# Interface substitutions in a minibinder against ribonuclease P protein

## The starting interface

The starting design was an 80-residue minibinder that laid two helices against the ribonuclease P protein component from Ectothiorhodospiraceae.

Target sequence: MPVFAPDRLIGLNDQGFPRHVRLVQASDYQRVFKDAHRVSQPPFTGLWVPSPTEGPRLGMAVAKKNVRQATQRNRIKRLIRESFRRHRSGMASMDMVIMCKPGAQRFNNADLHQALERLWKRMSSQCEKSLSS

Starting binder sequence: PSEAQRRENERQAAGLRENLRLIVEAASEYLEPELRKLEEEAPGDPAARRDYEELKGLVEGFKAERRALYEAAIERVLSQ

This is the structural model for those sequences.
Amino acid sequence: MPVFAPDRLIGLNDQGFPRHVRLVQASDYQRVFKDAHRVSQPPFTGLWVPSPTEGPRLGMAVAKKNVRQATQRNRIKRLIRESFRRHRSGMASMDMVIMCKPGAQRFNNADLHQALERLWKRMSSQCEKSLSS
Amino acid sequence: PSEAQRRENERQAAGLRENLRLIVEAASEYLEPELRKLEEEAPGDPAARRDYEELKGLVEGFKAERRALYEAAIERVLSQ
């Protein structure tokens, strides 16, 4: 029997990136949350742990309480996915959950891209140091 | 829908409910203790206060978003 794959049922396949780079299973989130390193790069907060897979994997949460308009939540999610796609080949192998702070909608796209670039670099550098020790 | 399809739909919905429960439970088990630690540090430390308020909002936001996503998926699955 195939393993239960909730990503198809909750529409994560409509997120525009392949399954192998997504955090989907509850056990993935358990592992990240248990030992997460937390990095704040406004308007984002990233939680990360070293990944058991080859290459980085992404989960994200842009909550209605932090960004009220659905169009803005979708814009921010798209920007996170796009930035991840562009930068993933240079990242350390991390499992990450990217969360959005209140007021993120007020940042223009260039500022969001810059914040994400800084966030990926900071987390990746921390992860590379932890693996080499 | 056929009886076999109805049973498959119910199986998928049950799996979604369980996966949601485990994700929300993980956030509670592992992130809420960090909140309590920051809450204890917050008196007399403005940075700890900001960290507490931020993480509290992020944890509650995460749980709410996952509930909404999974509940919508469950409704769709049961309507197939």
């Amino acid at each position: 029997m195939p393993v239960f794959a909730p990503d198809r049922l909750i529409g994560l396949n409509d997120q525009g990136f392949p399954r192998h780079v997504r955090l989907v299973q509850a056990s993935d989130y358990q592992r990240v949350f248990k030992d997460a390193h937390r990095v704040s790069q406004p308007p984002f907060t990233g939680l990360w742990v070293p990944s058991p897979t080859e290459g980085p994997r992404l989960g994200m949460a842009v909550a209605k309480k932090n960004v009220r308009q659905a169009t803005q939540r979708n814009r921010i999610k798209r920007l996170i996915r796009e930035s991840f796609r562009r930068h993933r080949s240079g990242m350390a192998s991390m499992d990450m959950v990217i969360m959005c702070k209140p007021g993120a909608q007020r940042f223009n796209n260039a500022d969001l891209h810059q914040a994400l670039e800084r966030l990926w670099k900071r987390m990746s550098s921390q992860c590379e140091k932890s693996l080499s020790s | 829908p056929s009886e076999a399809q109805r049973r498959e739909n119910e199986r998928q919905a049950a799996g979604l409910r369980e996966n949601l429960r485990l994700i929300v439970e993980a956030a509670s088990e592992y992130l809420e203790p960090e909140l309590r630690k920051l809450e204890e540090e917050a008196p007399g430390d403005p940075a700890a206060r900001r960290d507490y308020e931020e993480l509290k909002g992020l944890v509650e936001g995460f749980k709410a978003e996952r509930r909404a996503l999974y509940e919508a998926a469950i409704e769709r699955v049961l309507s197939q």

Helix 1 ran from target Phe4, Pro6 and Leu9, along the target helix bearing Ala26, Tyr29 and Phe33, to a salt bridge with target Arg38. Helix 2 crossed the target's strands at Thr45, Ala61, Met99 and Lys101 and ended beside its Leu9 and Ile10.

All structures and effects described here were predicted computationally and assessed at the interface, not measured. Each mutant carried substitutions in the binder and was compared with the baseline, the best design up to that point.

## Polar contacts and the Phe33 surface

The Leu31Val and Glu54Asn mutant was predicted to bind worse. Binder Leu31 had rested against target Phe33, and Glu54 had formed a salt bridge with target Lys101. The mutant could not be placed reliably, and either the shorter hydrophobic side chain or the lost charge may have been responsible.

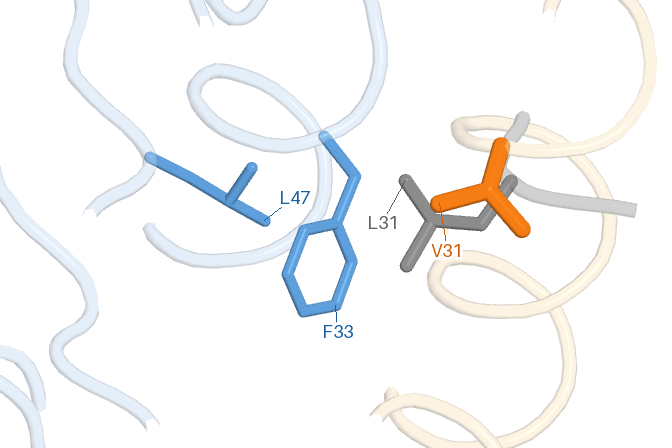
Leu31Val is overlaid on the baseline pose near target Phe33 and Leu47, with the old side chain gray, the new one orange and target residues blue. Each close-up shows one of several predicted models, with close polar atoms joined by dashes; only those that persist from model to model count as bonds in the text.

Asn19Thr made predicted binding much weaker. In helix 1, Asn19 had hydrogen-bonded to the backbone of target Ala26. No dependable pose emerged, but the shorter, branched threonine plausibly lacked the reach of the amide.

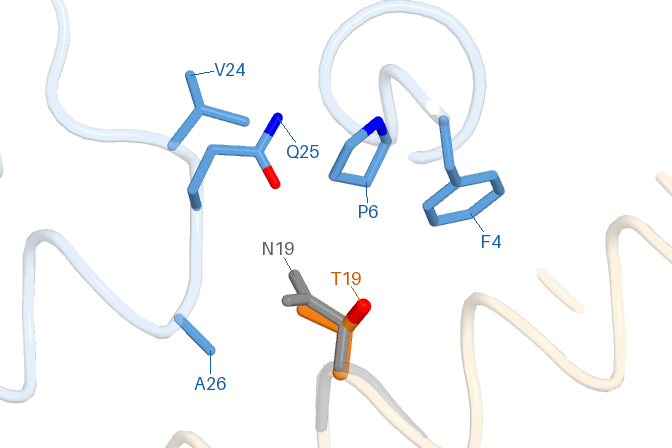
Asn19Thr is overlaid on the baseline pose beside target Val24, Gln25 and Ala26.

Arg66Leu came out far ahead in the prediction and became the baseline. In helix 2, Arg66 had hydrogen-bonded to target Tyr29 and the backbone of target Met60, whereas leucine made no persistent contact. Elsewhere, binder Asn19, Ala26 and Tyr30 gained packing against target Ala26, Phe33 and Leu47, respectively, while binder Tyr30, Leu31 and Phe62 lost it against target Lys34, Phe33 and Met99. Accommodating a long, charged side chain may have cost more than its hydrogen bonds returned.

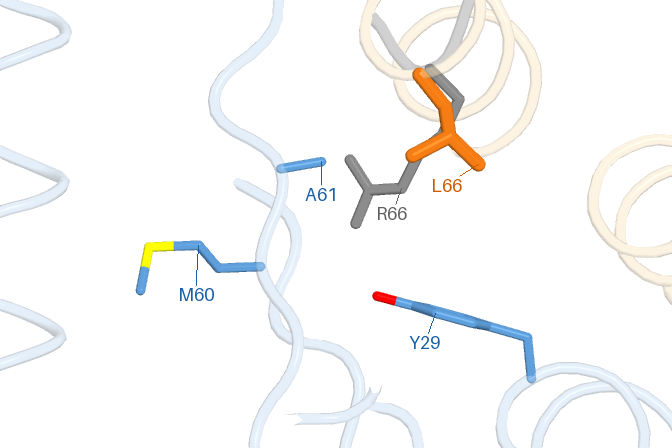
Arg66Leu is shown with target Tyr29, Met60 and Ala61.

## The target's N-terminal patch and basic side chains

With Gln12Met, predicted affinity decreased sharply. Gln12, early in helix 1, had lain against target Leu9, and methionine met target Phe4 instead. This exchange of partners did not readily explain so large a loss.

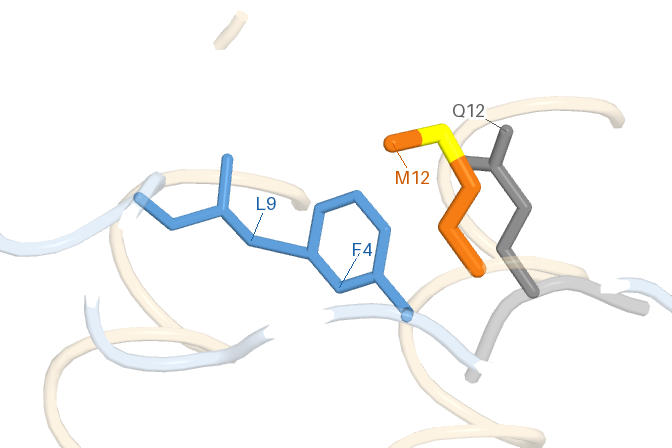
Gln12Met is shown with target Phe4 and Leu9.

The mutant combining Glu65Leu and Leu69Pro was predicted to bind much worse. Binder Glu65 had engaged the target through packing with Ala61, a hydrogen bond to the Val62 backbone and a salt bridge with Lys77, while Leu69 had only grazed target Ile10. The mutant's placement was uncertain. Leucine could supply neither polar interaction, and proline may also have distorted helix 2.

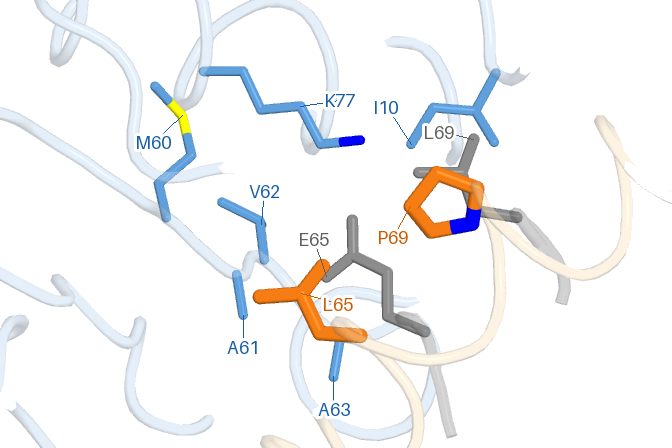
Glu65Leu and Leu69Pro are overlaid on the baseline pose near target Ile10, Ala61, Val62 and Lys77.

Glu34Trp fell far behind in the prediction. Glu34 of helix 1 had paired with target Arg38, and no convincing pose was found with tryptophan. Loss of the salt bridge, the bulk of the indole ring, or both could account for this.

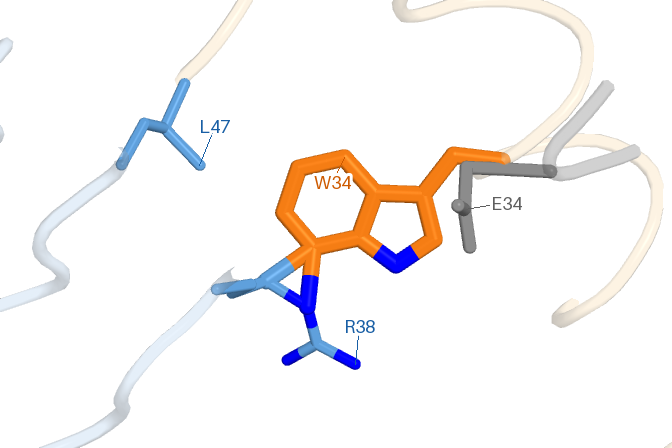
Glu34Trp is shown with target Arg38 and Leu47.

## The central face and its margins

Ile23Trp together with Leu58Phe greatly weakened predicted binding. Binder Ile23 had fitted against target Ala26 and Tyr29, and binder Leu58 against target Thr45, Met99 and Lys101. The complex was no longer well defined, suggesting that at least one aromatic replacement was too large for its site.

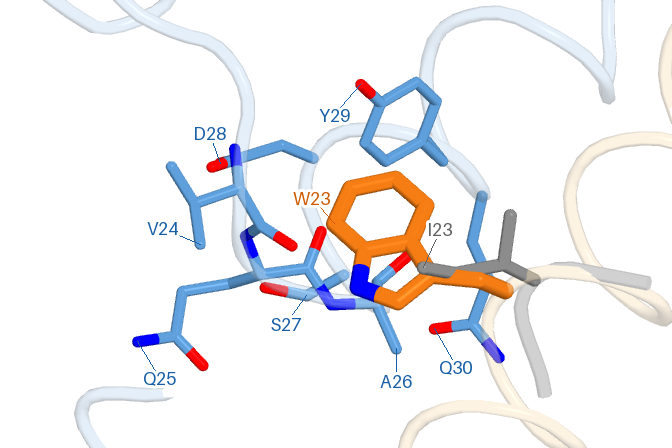
Ile23Trp is overlaid on the baseline pose near target Ala26, Tyr29 and Gln30.

Gly57Ala was predicted to bind much worse. The backbone of Gly57, in helix 2, had hydrogen-bonded to target Lys65. Alanine retains those backbone groups, so its methyl group may have obstructed the approach, although there was no reliable pose to confirm this.

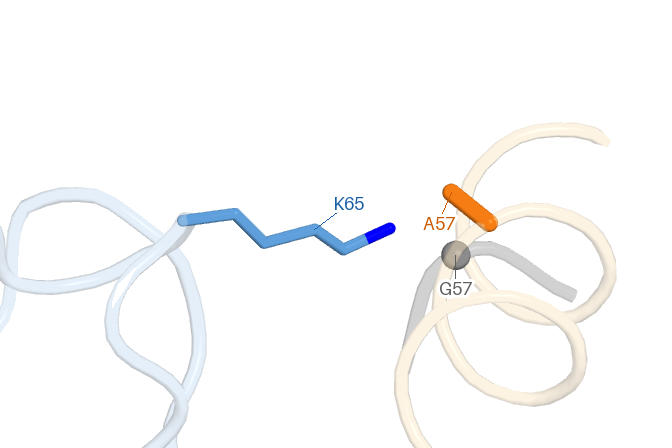
Gly57Ala is overlaid on the baseline pose beside target Lys65.

For Leu55Gln, Ala73Phe and Arg76Ile, all in helix 2, predicted affinity dropped steeply. Leu55 had leaned on target Arg38 and Ala73 on target Ile10, while Arg76 had lightly brushed target Leu9 and Ile10. The mutant's position was unresolved, and added polarity at 55, added bulk at 73 and the lost charge at 76 could not be separated.

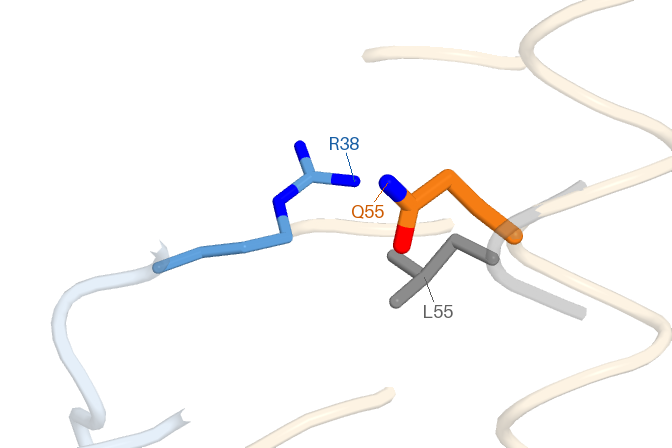
Leu55Gln is overlaid on the baseline pose beside target Arg38.

The Gln12Met, Glu25Lys and Tyr70His mutant was predicted to bind far better, and all three substitutions entered the baseline. Binder Met12 kept the contact with target Leu9, His70 kept that with target Ile10, and position 25 had no lasting partner before or after. Binder Tyr30 gained a hydrogen bond to target Arg38 and Phe62 regained target Met99, although Glu65 lost its bond to the target Val62 backbone. Because Gln12Met alone had been unfavorable, the gain presumably depended on one or both of its companions. The smaller histidine may have let the helices settle differently, but its contribution was not isolated.

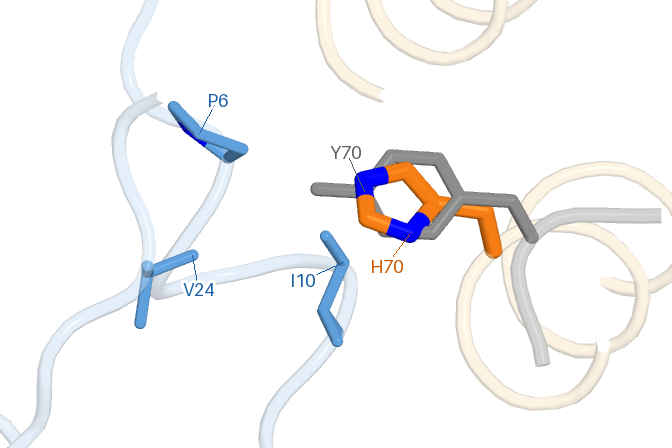
Tyr70His is shown with target Pro6, Ile10 and Val24.

## The aromatic pocket and neighboring loop

Predicted binding was much weaker with Phe62Tyr. Binder Phe62 had occupied a hydrophobic pocket formed by target Tyr29, Phe33, Ala61, Val97 and Met99. Tyrosine gave no trustworthy pose, perhaps because its hydroxyl found neither room nor a hydrogen-bonding partner there.

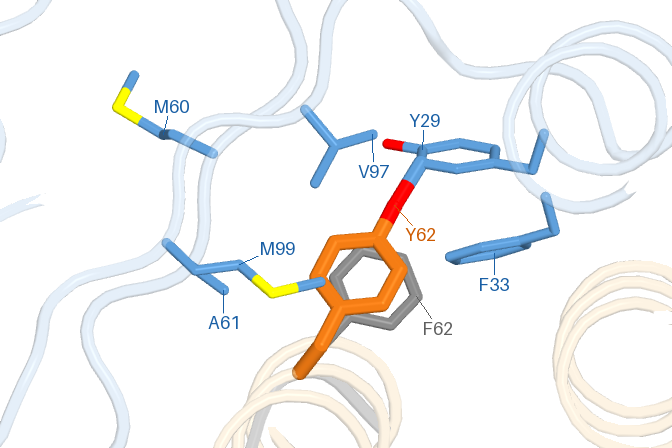
Phe62Tyr is shown among target Tyr29, Phe33, Ala61, Val97 and Met99.

Ala26Pro came out far behind in the prediction. Binder Ala26 had sat against target Gln30 and Phe33, and the mutant could not be positioned with confidence. Proline lacks the backbone amide hydrogen and probably disturbed helix 1 within its binding face.

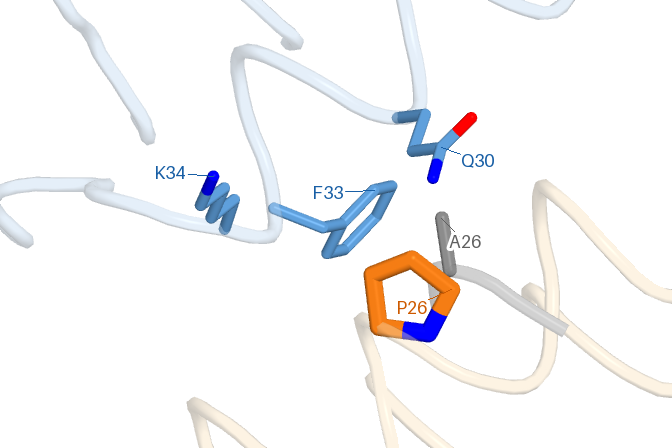
Ala26Pro is shown with target Gln30, Phe33 and Lys34.

Combining Gly61Asp, His70Tyr and Ala72Pro decreased predicted affinity. Binder Gly61 had only skimmed target Ala63 and Lys65, whereas aspartate packed against Ala63 and hydrogen-bonded to target Asn66. Position 70 stayed on target Ile10, and position 72 lost a marginal contact with target Asn13. Binder Tyr30 and Phe62 also lost their interactions with target Arg38 and Met99, respectively. These losses, or strain from proline in helix 2, may have outweighed the new contacts.

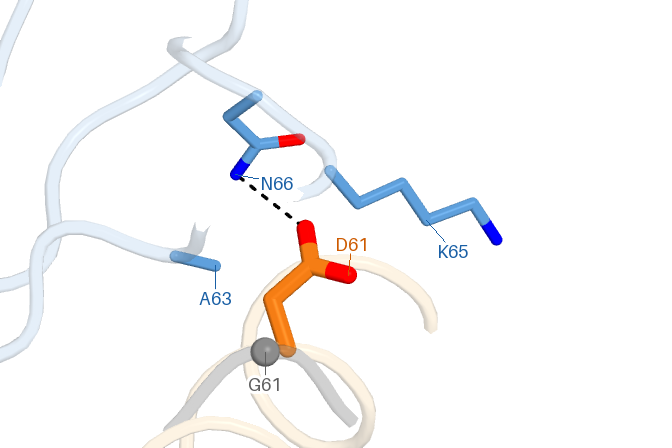
Gly61Asp is shown with target Ala63, Lys65 and Asn66.

The Ala27Tyr, Leu58Gln and Leu69Met mutant was predicted to bind much worse. Binder Ala27 had abutted target Phe33, Leu58 had covered target Thr45, Met99 and Lys101, and Leu69 had just reached target Ile10 and Asn13. With no clear pose to inspect, crowding at 27 and polarity at 58 both remained plausible causes.

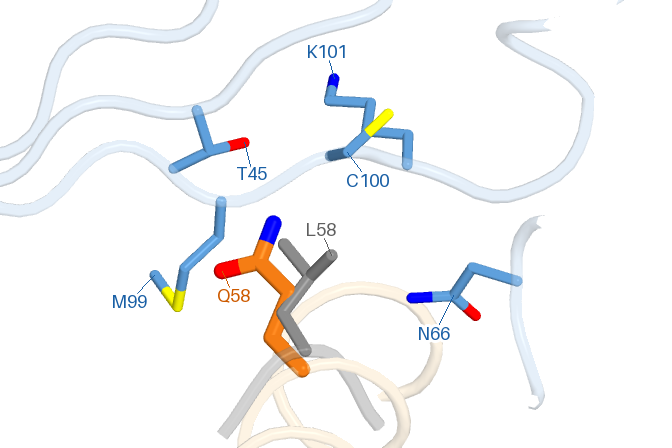
Leu58Gln is overlaid on the baseline pose near target Thr45, Met99 and Lys101.

Ala27Leu, Phe62Ile and His70Glu together caused a large decrease in predicted affinity. The substitutions enlarged the residue facing target Phe33, removed the aromatic ring from the pocket and put a carboxylate where histidine had met target Ile10. Any of these could have contributed, and the binding mode was left uncertain.

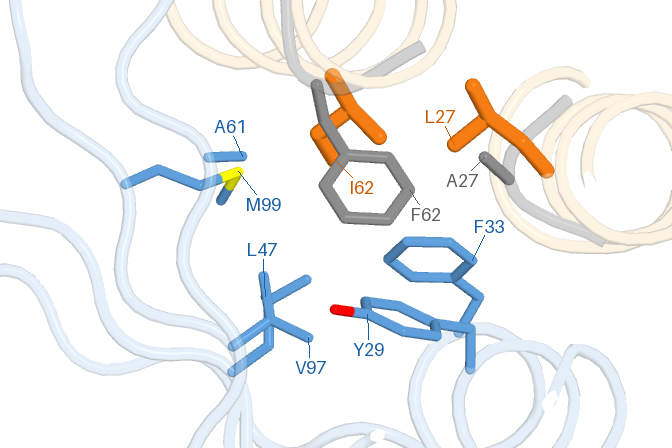
Phe62Ile and Ala27Leu are shown with target Tyr29, Phe33, Leu47 and Met99.

Pro33Arg with Leu66Gln came out ahead in the prediction, and both were retained. Binder Pro33 had made no stable contact, whereas arginine hydrogen-bonded to the backbone of target Phe33. Gln66, like leucine, only grazed target Tyr29. Binder Glu65 recovered its bond to the target Val62 backbone, while Tyr30 lost its bond to target Arg38 and Phe62 its contact with target Met99. The new hydrogen bonds or a more regular helix 1 may have helped, but neither substitution was tested alone.

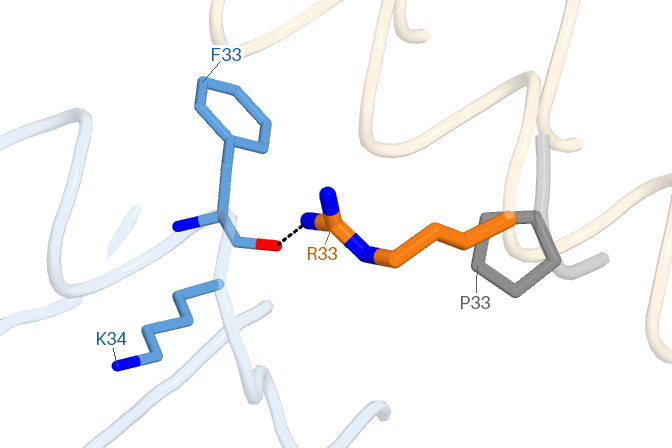
Pro33Arg is shown with target Phe33 and Lys34.

## The whole interface

The best design carried Gln12Met, Glu25Lys, Pro33Arg, Arg66Gln and Tyr70His relative to the start. Its interface was modelled with confidence, and its predicted binding was far stronger than that of the starting design.

Final binder sequence: PSEAQRRENERMAAGLRENLRLIVKAASEYLERELRKLEEEAPGDPAARRDYEELKGLVEGFKAEQRALHEAAIERVLSQ

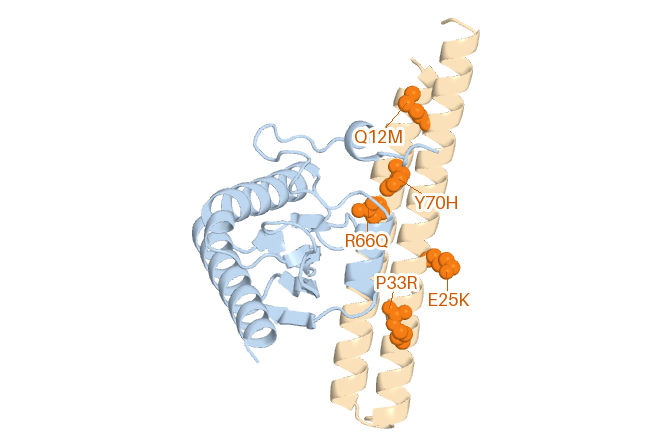
The final complex is shown with the target pale blue, the binder pale orange and side chains that differ from the start as orange spheres.

The predictions favored a closely fitted hydrophobic center, with binder Phe62 in the pocket beside target Tyr29 and Phe33, where even an added hydroxyl was poorly tolerated. Around it lay the binder's aliphatic Ile23, Leu55 and Leu58 and small Ala26 and Ala27, although most of these were varied only in combination. At the margins, the predictions favored binder Asn19 against the target backbone, Gly57 beside target Lys65 and glutamate over tryptophan at 34, even though Glu34 was not among the final contacts. Combined mutants also supported keeping Glu54 and Glu65 opposite target Lys101 and Lys77.

At binder position 66, leucine was preferred to arginine, and neutral glutamine was compatible with the best design. Met12, Lys25, Arg33 and His70 were supported only in combination. Overall, the predictions argued against added bulk at snug sites, removal of acidic partners for the target's basic side chains and new prolines within either helix.